Notebook: a nanobody against a C-type lectin domain-containing protein from Patiria miniata

The target was a C-type lectin domain-containing protein from Patiria miniata, and the binder was a nanobody. Both chains are numbered sequentially from the first residue shown.

Target sequence: MRFFLKLILISAWLGIIPQSSQVNALCSTPYCPPPWLAFQGHCYQWVDKQMSWMDAERHCQMLSHPGKMVHLASIHSEEEDEFISDYVKEASGNPSNPPGYWMGYNDHQQENTFTWTDGSDSAYDNWQPREPNDSNGEDCVERHQFFNKWNDLDCSNKLTFVCKM
Starting nanobody sequence: QVQLVESGGGLVQAGGSLRLSCAASGFTFPINYMAWYRQAPGKEREWVAAILTKNGDTKYADSVKGRFTISRDNAKNTVYLQMNSLKPEDTAVYYCYVFALLYYWGQGTQVTVSA

Predicted starting complex, target first:
Amino acid sequence: MRFFLKLILISAWLGIIPQSSQVNALCSTPYCPPPWLAFQGHCYQWVDKQMSWMDAERHCQMLSHPGKMVHLASIHSEEEDEFISDYVKEASGNPSNPPGYWMGYNDHQQENTFTWTDGSDSAYDNWQPREPNDSNGEDCVERHQFFNKWNDLDCSNKLTFVCKM
Amino acid sequence: QVQLVESGGGLVQAGGSLRLSCAASGFTFPINYMAWYRQAPGKEREWVAAILTKNGDTKYADSVKGRFTISRDNAKNTVYLQMNSLKPEDTAVYYCYVFALLYYWGQGTQVTVSA
């Protein structure tokens, strides 16, 4: 009985503690649980339901865990933008005509100043020529079904969307 | 009630022209995109052309570039497809497509191009 307790304590002191922590770290850093898809340290999920932008953002936030906030996807590079577009193309089963989808870019806090719902900042954009184009009401950003570039839309339109963790 | 009514299909000889129309009515939300798709017998439905109603930007499938022109009548909620230099491989049912709050499809109009 005493000999077993000393061996357990020695193992813990030698840094063999805790295998459960290593497994949790592996699950939290490079691994995305199904149905999430991994890219460059983030996890992504396309949601094949047409929702308004506000409902889509709320849906993504409801997927959050402690320490793992989920929002509509922010897009910070051409590589990320192409990854998400290719993912939606494949997941939808429509490789020649993928659906349009919402992203987290919007001007709700200040008209004509677009920000990401996850609070991130980036110099990258991929606007359709002559976009964003001021329209009546609040504007939200989609990846176009046909033009495959960013377009501002009335936020009440219902699109599929991508969550990012 | 939303309706999309296609017209202008028919039989034409290769090298000929047709003009398709799609009249959109009953929409209570702004129309964001209008487009044409087609489906040949035994093939999947494919996109042909699209127009963004906000600024008039157009895009075409590679197979129709330079032969087809999509346009819109701003006053009538009507989209057109001018089809020139028609080929037998253009034979298909052509469908109108509209995005306004949700996606909407027309019933289709037959285009047949004889050799």

Everything below was computed, structures and binding outcomes alike; none of these proteins was made or tested in a laboratory.

The first round paired two mutations in the binder: L to T at position 52, in CDR2, and L to N at position 101, in CDR3. L52 had rested against the target's H144 and F147. L101 had held the target through its backbone, with hydrogen bonds to N157 and K158. The double mutant was a better predicted binder than the starting design and became the incumbent. T52 kept its contact with F147 but lost the one with H144, while N101 kept both backbone hydrogen bonds. Since the listed contacts shrank slightly, they do not explain the gain, and the two mutations cannot be told apart.

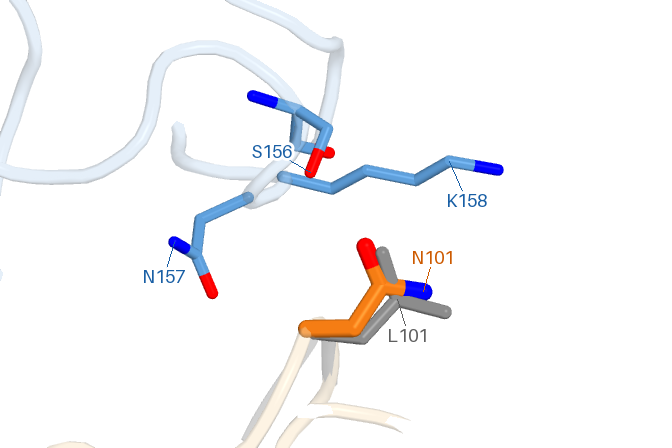
Close-up of L to N at position 101, old side chain gray and new one orange, with the target's S156, N157 and K158 in blue. These views use one predicted model apiece and draw its polar contacts as dashes; the text counts only contacts that most of the models share.

The next round changed two neighbors in CDR1: N to F at position 32 and Y to N at position 33. In the incumbent, N32 packed against the target's L153 and hydrogen-bonded to N157. Y33 lay against H144 and F146 and hydrogen-bonded to Q145. Together the mutations were predicted to be severely damaging, and the incumbent stayed. The model did not settle on a placement for this variant, so there were no new contacts to read. F32 has no polar side-chain group with which to replace the bond to N157, which may have contributed, but the round does not separate the two changes.

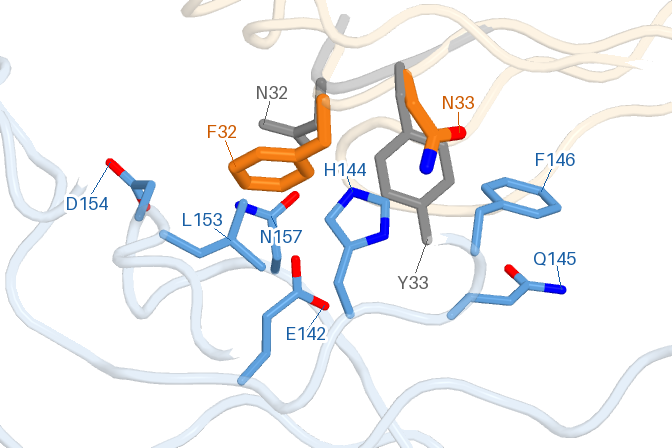
Close-up of N to F at position 32 and Y to N at position 33, the variant laid onto the earlier design's pose, with the target's E142, H144, Q145, F146, L153, D154 and N157.

Round three combined A to V at position 50, in CDR2, with L to I at position 102, in CDR3. A50 had touched the target's F146, and L102 had packed against K158. The pair ranked higher than the incumbent and replaced it. V50 now reached F147 as well as F146, while I102 kept the same contact with K158. Valine's larger nonpolar side chain probably suited the two phenylalanines, though the mutation was not tried alone.

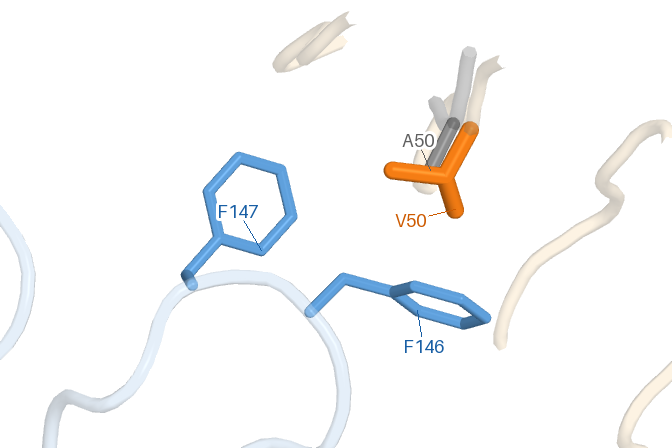
Close-up of A to V at position 50, with the target's F146 and F147.

Round four tried D to L at position 57, in CDR2, and F to R at position 99, in CDR3. D57 had formed a salt bridge with the target's R130 and packed against F147. F99 had nestled against L153, N157 and L159. The predicted loss of binding was large, so neither mutation was carried forward. Again the model gave no dependable placement. Leucine cannot pair with the charge on R130, and arginine brings charge to a spot where an aromatic ring had met two leucines; either change, or both, could lie behind the loss.

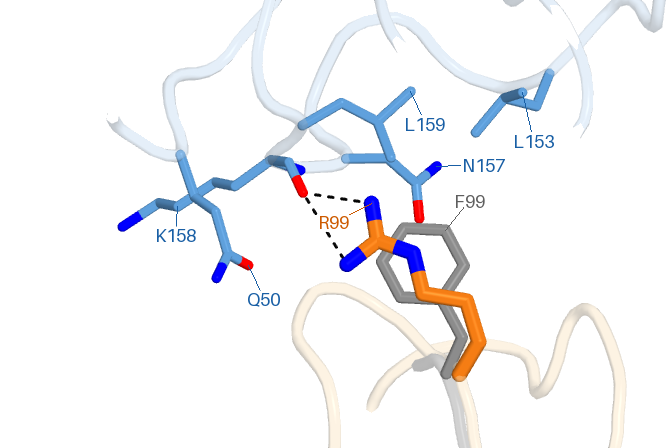
Close-up of F to R at position 99, with the target's Q50, L153, N157, K158 and L159.

Round five returned to positions 32 and 57, with N to D in CDR1 and D to F in CDR2. The residues being replaced still had their earlier roles: N32 against L153 and bonded to N157, D57 paired with R130 and resting on F147. This double mutant ranked far lower than the incumbent, which was kept. No trustworthy pose came out of the model. The aromatic ring of F57 might have suited F147, but it could not replace the charge pairing with R130, a likely part of the loss. What D32 contributed remains unknown.

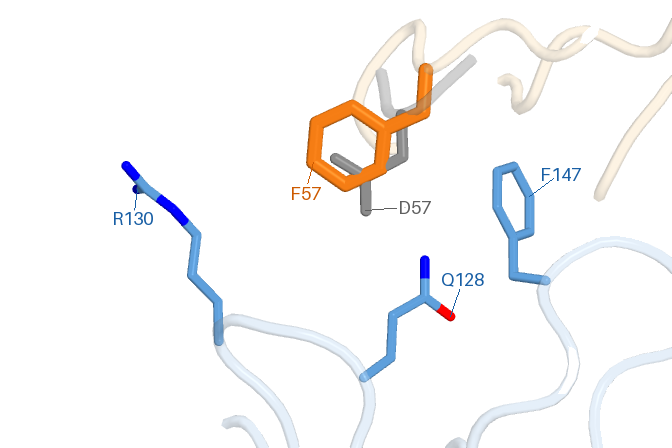
Close-up of D to F at position 57, with the target's Q128, R130 and F147.

The same two positions were changed once more in round six, this time N to T at position 32 and D to L at position 57. The contacts at stake were those of the previous round. Binding was predicted to weaken greatly, and the incumbent held its place. This time the pose was readable. T32 made only marginal contact with L153 and N157. L57 still packed against F147, but its salt bridge with R130 was gone. Nearby, the binder's K54 lost a hydrogen bond to N151, and its N55 no longer packed against R130. The missing charge at position 57 probably hurt, although the weakened contact at position 32 may have hurt too.

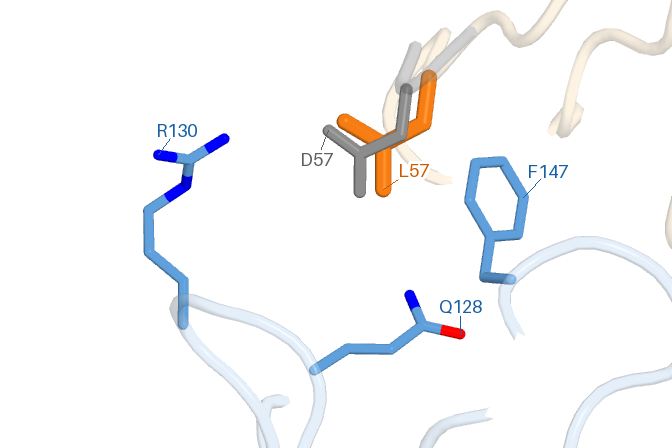
Close-up of D to L at position 57, with the target's Q128, R130 and F147.

Round seven made a single mutation, I to E at position 102 in CDR3, where I102 had packed against the target's K158. E102 was predicted to be advantageous, and the design carrying it became the incumbent. The new side chain still packed against K158 and added a salt bridge with it. Because nothing else changed, the gain belongs to this mutation, and the likely reason is the attraction between opposite charges.

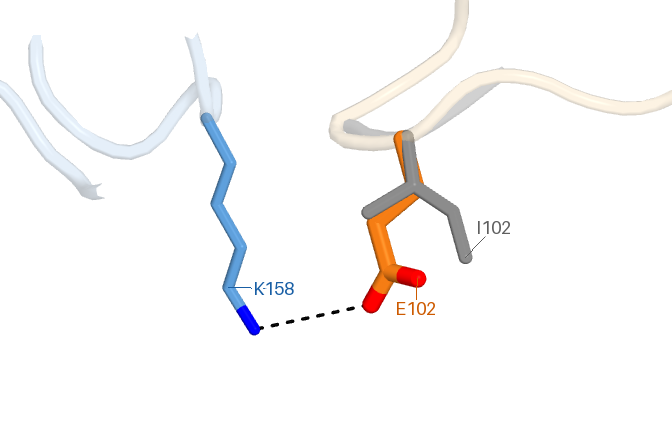
Close-up of I to E at position 102, with the target's K158.

In round eight, Y became D at position 33 in CDR1, and Y became I at position 103 in CDR3. Y33 had packed against the target's H144 and F146 and hydrogen-bonded to Q145, while Y103 had packed against Q50. The model predicted a gain in binding, and both mutations were carried forward. D33 made a hydrogen bond to H144 in place of the tyrosine's contacts. I103 had no lasting contact with the target, and the binder's D57 lost a hydrogen bond to Q128. With fewer contacts listed than before, the improvement is not explained by them, nor can it be assigned to either position.

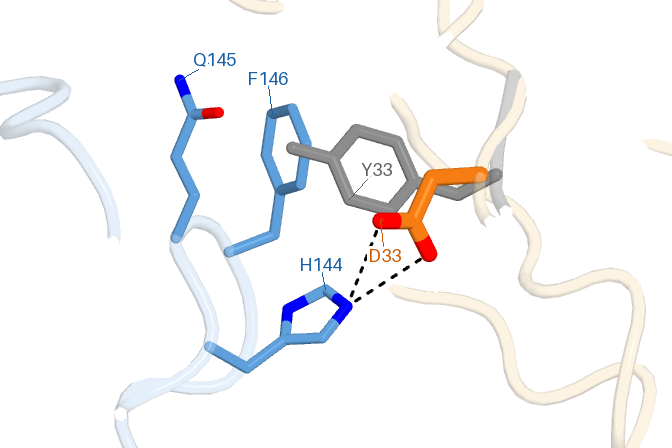
Close-up of Y to D at position 33, with the target's H144, Q145 and F146.

Round nine put A to R at position 35, in CDR1, together with T to Y at position 58, in CDR2. A35 had packed against the target's F146, and T58 had only grazed F147. The result was a poorer predicted binder, and the incumbent was retained. R35 still touched F146 and Y58 still only grazed F147. D57 gained a hydrogen bond to Q128, but the binder's Y37 lost its hydrogen bond to Q145 and its packing on F146, and W47 lost its contact with N97. The large, charged arginine may have disturbed these neighbors, though the pair was tested only together.

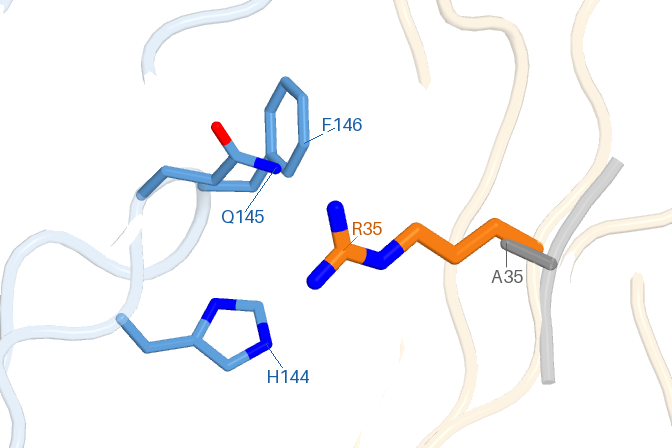
Close-up of A to R at position 35, with the target's H144, Q145 and F146.

Round ten changed two aromatic residues in CDR3: Y to I at position 97 and F to Q at position 99. Y97 had hydrogen-bonded to the target's Q145 and packed against F146; F99 had packed against L153, N157 and L159. A large drop in binding was predicted, and the incumbent stayed. I97 made no lasting contact, and Q99 had only a faint one with Q145. N101 also lost its hydrogen bonds to N157 and to the backbone of S156, and N55 its packing on R130. The loss of both aromatic side chains probably mattered, but their shares are unknown.

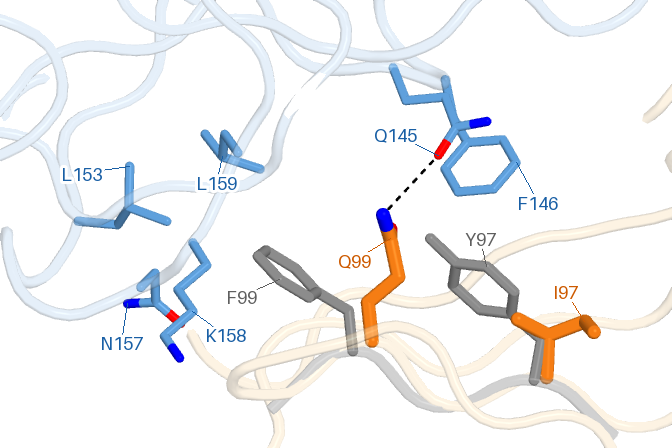
Close-up of Y to I at position 97 and F to Q at position 99, with the target's Q145, F146, L153, N157, K158 and L159.

Round eleven tested K to N at position 59, in CDR2, on its own. K59 had hydrogen-bonded to the backbone of the target's F146 and packed against F147. The mutation was predicted to be tolerated, with binding about level, so the incumbent was not replaced. N59 kept both contacts, and D57 regained a hydrogen bond to Q128. Asparagine is also polar, which probably let it stand in for lysine.

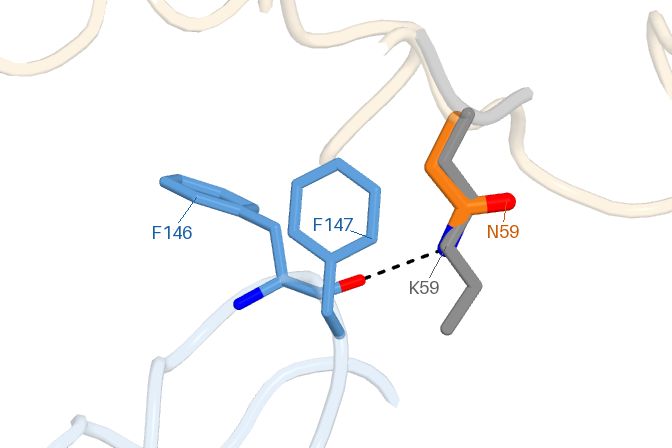
Close-up of K to N at position 59, with the target's F146 and F147.

Round twelve was another single change, D to L at position 33 in CDR1. D33 had a hydrogen bond to the target's H144. Predicted binding hardly moved, and D33 stayed in the incumbent. L33 gave up that hydrogen bond and packed against F146 instead. One modest contact seems to have been traded for another.

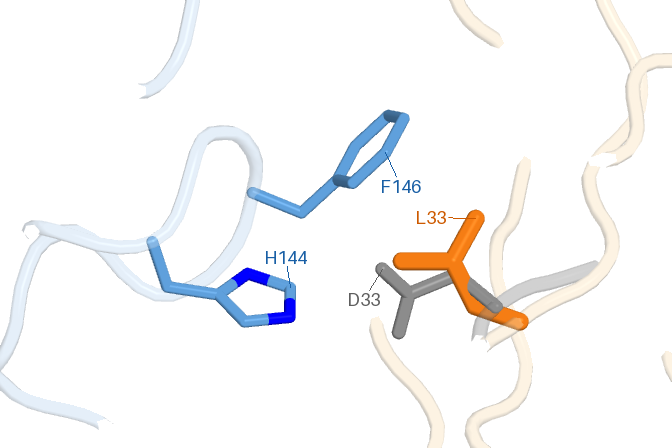
Close-up of D to L at position 33, with the target's H144 and F146.

Round thirteen joined A to V at position 35, in CDR1, with N to E at position 101, in CDR3. A35 had packed against the target's F146. N101 had used its side chain to hydrogen-bond to the backbone of S156, and its own backbone to bond with N157 and K158. The double mutant ranked about even with the incumbent, which was kept. V35 still packed against F146, and E101 kept its backbone bonds but lost the one to S156. The binder's N32 also lost its packing on L153, and Y37 its hydrogen bond to Q145. Valine is still small and nonpolar, which probably explains why F146 accepted it.

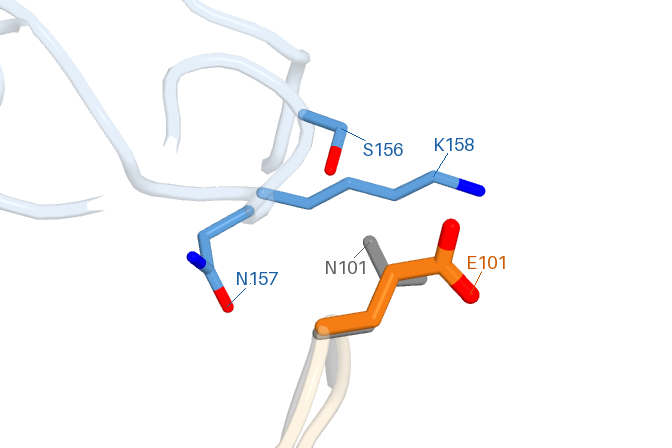
Close-up of N to E at position 101, with the target's S156, N157 and K158.

Round fourteen took N to P at position 55, in CDR2, and Y to M at position 97, in CDR3. N55 had packed against the target's R130 and hydrogen-bonded to E131 and N133. Y97 had bonded to Q145 and packed against F146. This pair was predicted to weaken binding, and neither mutation was kept. P55 still met R130 but lost both hydrogen bonds, and M97 still met F146 without the bond to Q145. Next door, K54 lost its salt bridge with E131 and its hydrogen bonds to N133 and N151. The loss of polar contacts is the likely cause, with the blame unassigned.

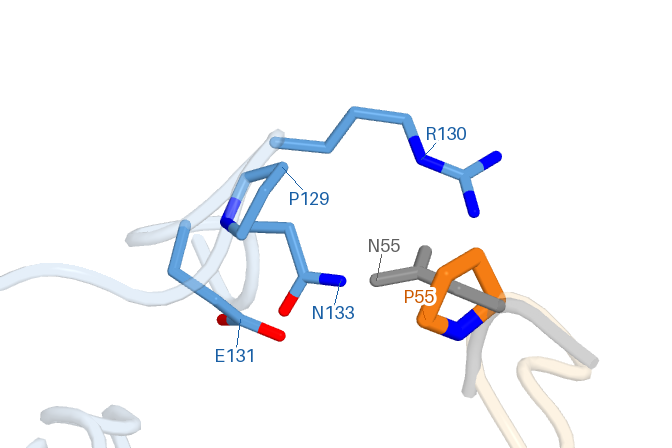
Close-up of N to P at position 55, with the target's P129, R130, E131 and N133.

Round fifteen repeated D to L at position 33 and added T to Y at position 58. D33 was bonded to the target's H144, and T58 only skimmed F147. The combination was predicted to bind about as well as the incumbent, which remained in place. L33 packed against F146 as it had before, and Y58 made no more of F147 than T58 had. The larger ring at position 58 evidently found little to hold in the model.

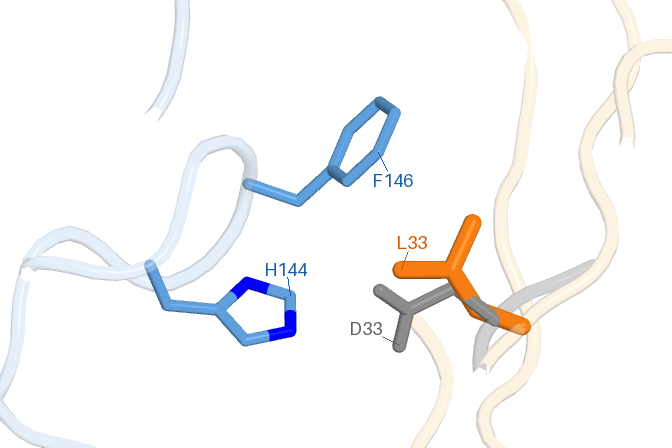
Close-up of D to L at position 33, with the target's H144 and F146.

Round sixteen replaced K with Y at position 54, in CDR2, and A with H at position 100, in CDR3. K54 had formed salt bridges with the target's E131 and D152, along with hydrogen bonds to N133, N151 and the backbone of D152. A100 had only brushed N157. The pair was predicted to be highly damaging, and the incumbent survived. Y54 made no lasting contact, H100 did no more than A100 had, and N101 lost its bond to the backbone of S156. Tyrosine carries no positive charge to meet the two acids, the likeliest reason for the loss, although H100 cannot be cleared.

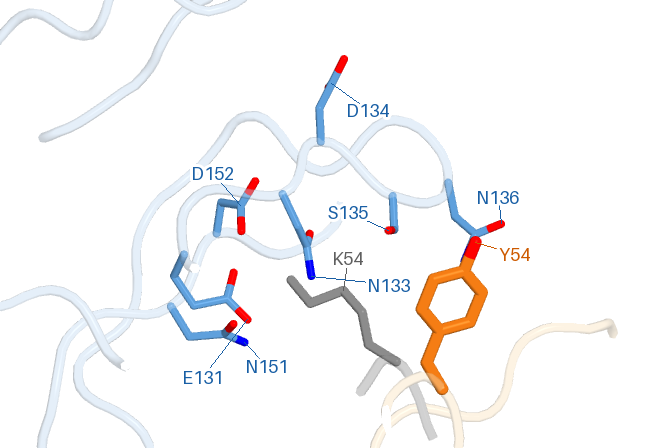
Close-up of K to Y at position 54, with the target's E131, N133, D134, S135, N136, N151 and D152.

Round seventeen changed K to P at position 59, in CDR2, where K59 had bonded to the backbone of the target's F146 and packed against F147. P59 ranked lower than the incumbent and was not adopted. It still packed against F147 but lost the hydrogen bond, and the binder's V50 lost its contact with F147. Proline's side chain has no polar group to replace that bond, which probably accounts for much of the loss.

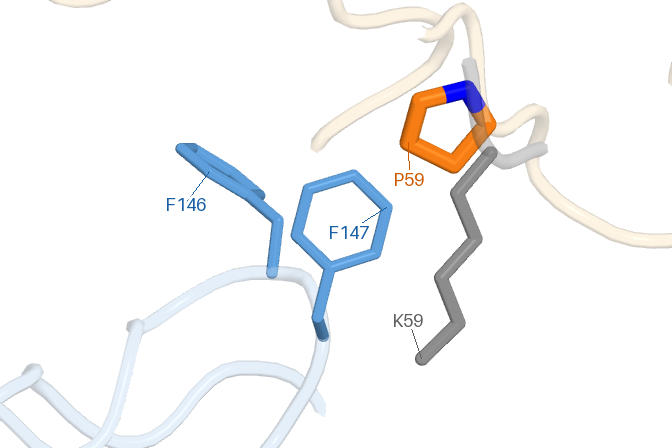
Close-up of K to P at position 59, with the target's F146 and F147.

The series closed with the round-eight design still the incumbent, and so the best overall. It carried D33, V50, T52, N101, E102 and I103, and was predicted to bind far more strongly than the starting nanobody.

Best design sequence: QVQLVESGGGLVQAGGSLRLSCAASGFTFPINDMAWYRQAPGKEREWVAVITTKNGDTKYADSVKGRFTISRDNAKNTVYLQMNSLKPEDTAVYYCYVFANEIYWGQGTQVTVSA

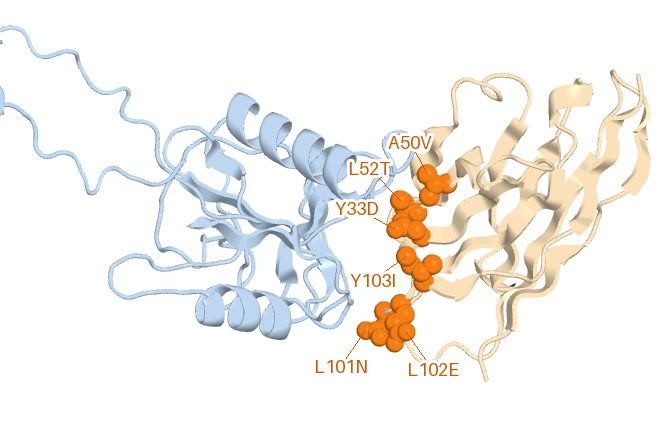
The whole complex of the best design, target pale blue and binder pale orange, with the side chains that differ from the start shown as orange spheres.

Taken together, the predictions favor a binder that matches charge on this target and keeps nonpolar or aromatic side chains against its phenylalanines. The clearest lesson is at position 102, where an acidic side chain facing K158 helped on its own. Position 59 favors a polar side chain that can bond to the backbone of F146: asparagine served about as well as lysine, and proline did worse. Position 54 appears to need a positive charge for E131 and D152, and position 57 a negative one for R130, though every change at either place came with another mutation. The same doubt covers N32, whose three replacements all came in badly weakened pairs, and N55, which is best left as a polar residue. In CDR3, Y97 and F99 are best kept aromatic, again on the evidence of paired changes only. Position 35 favors a small nonpolar residue and position 50 probably valine, both against F146. Position 33 is more forgiving, since aspartate and leucine scored alike, and position 101 accepted either asparagine or glutamate while its backbone held on. The changes to avoid are those that strip charge from positions 54 or 57, place arginine at 35 or 99, or put proline at 55 or 59.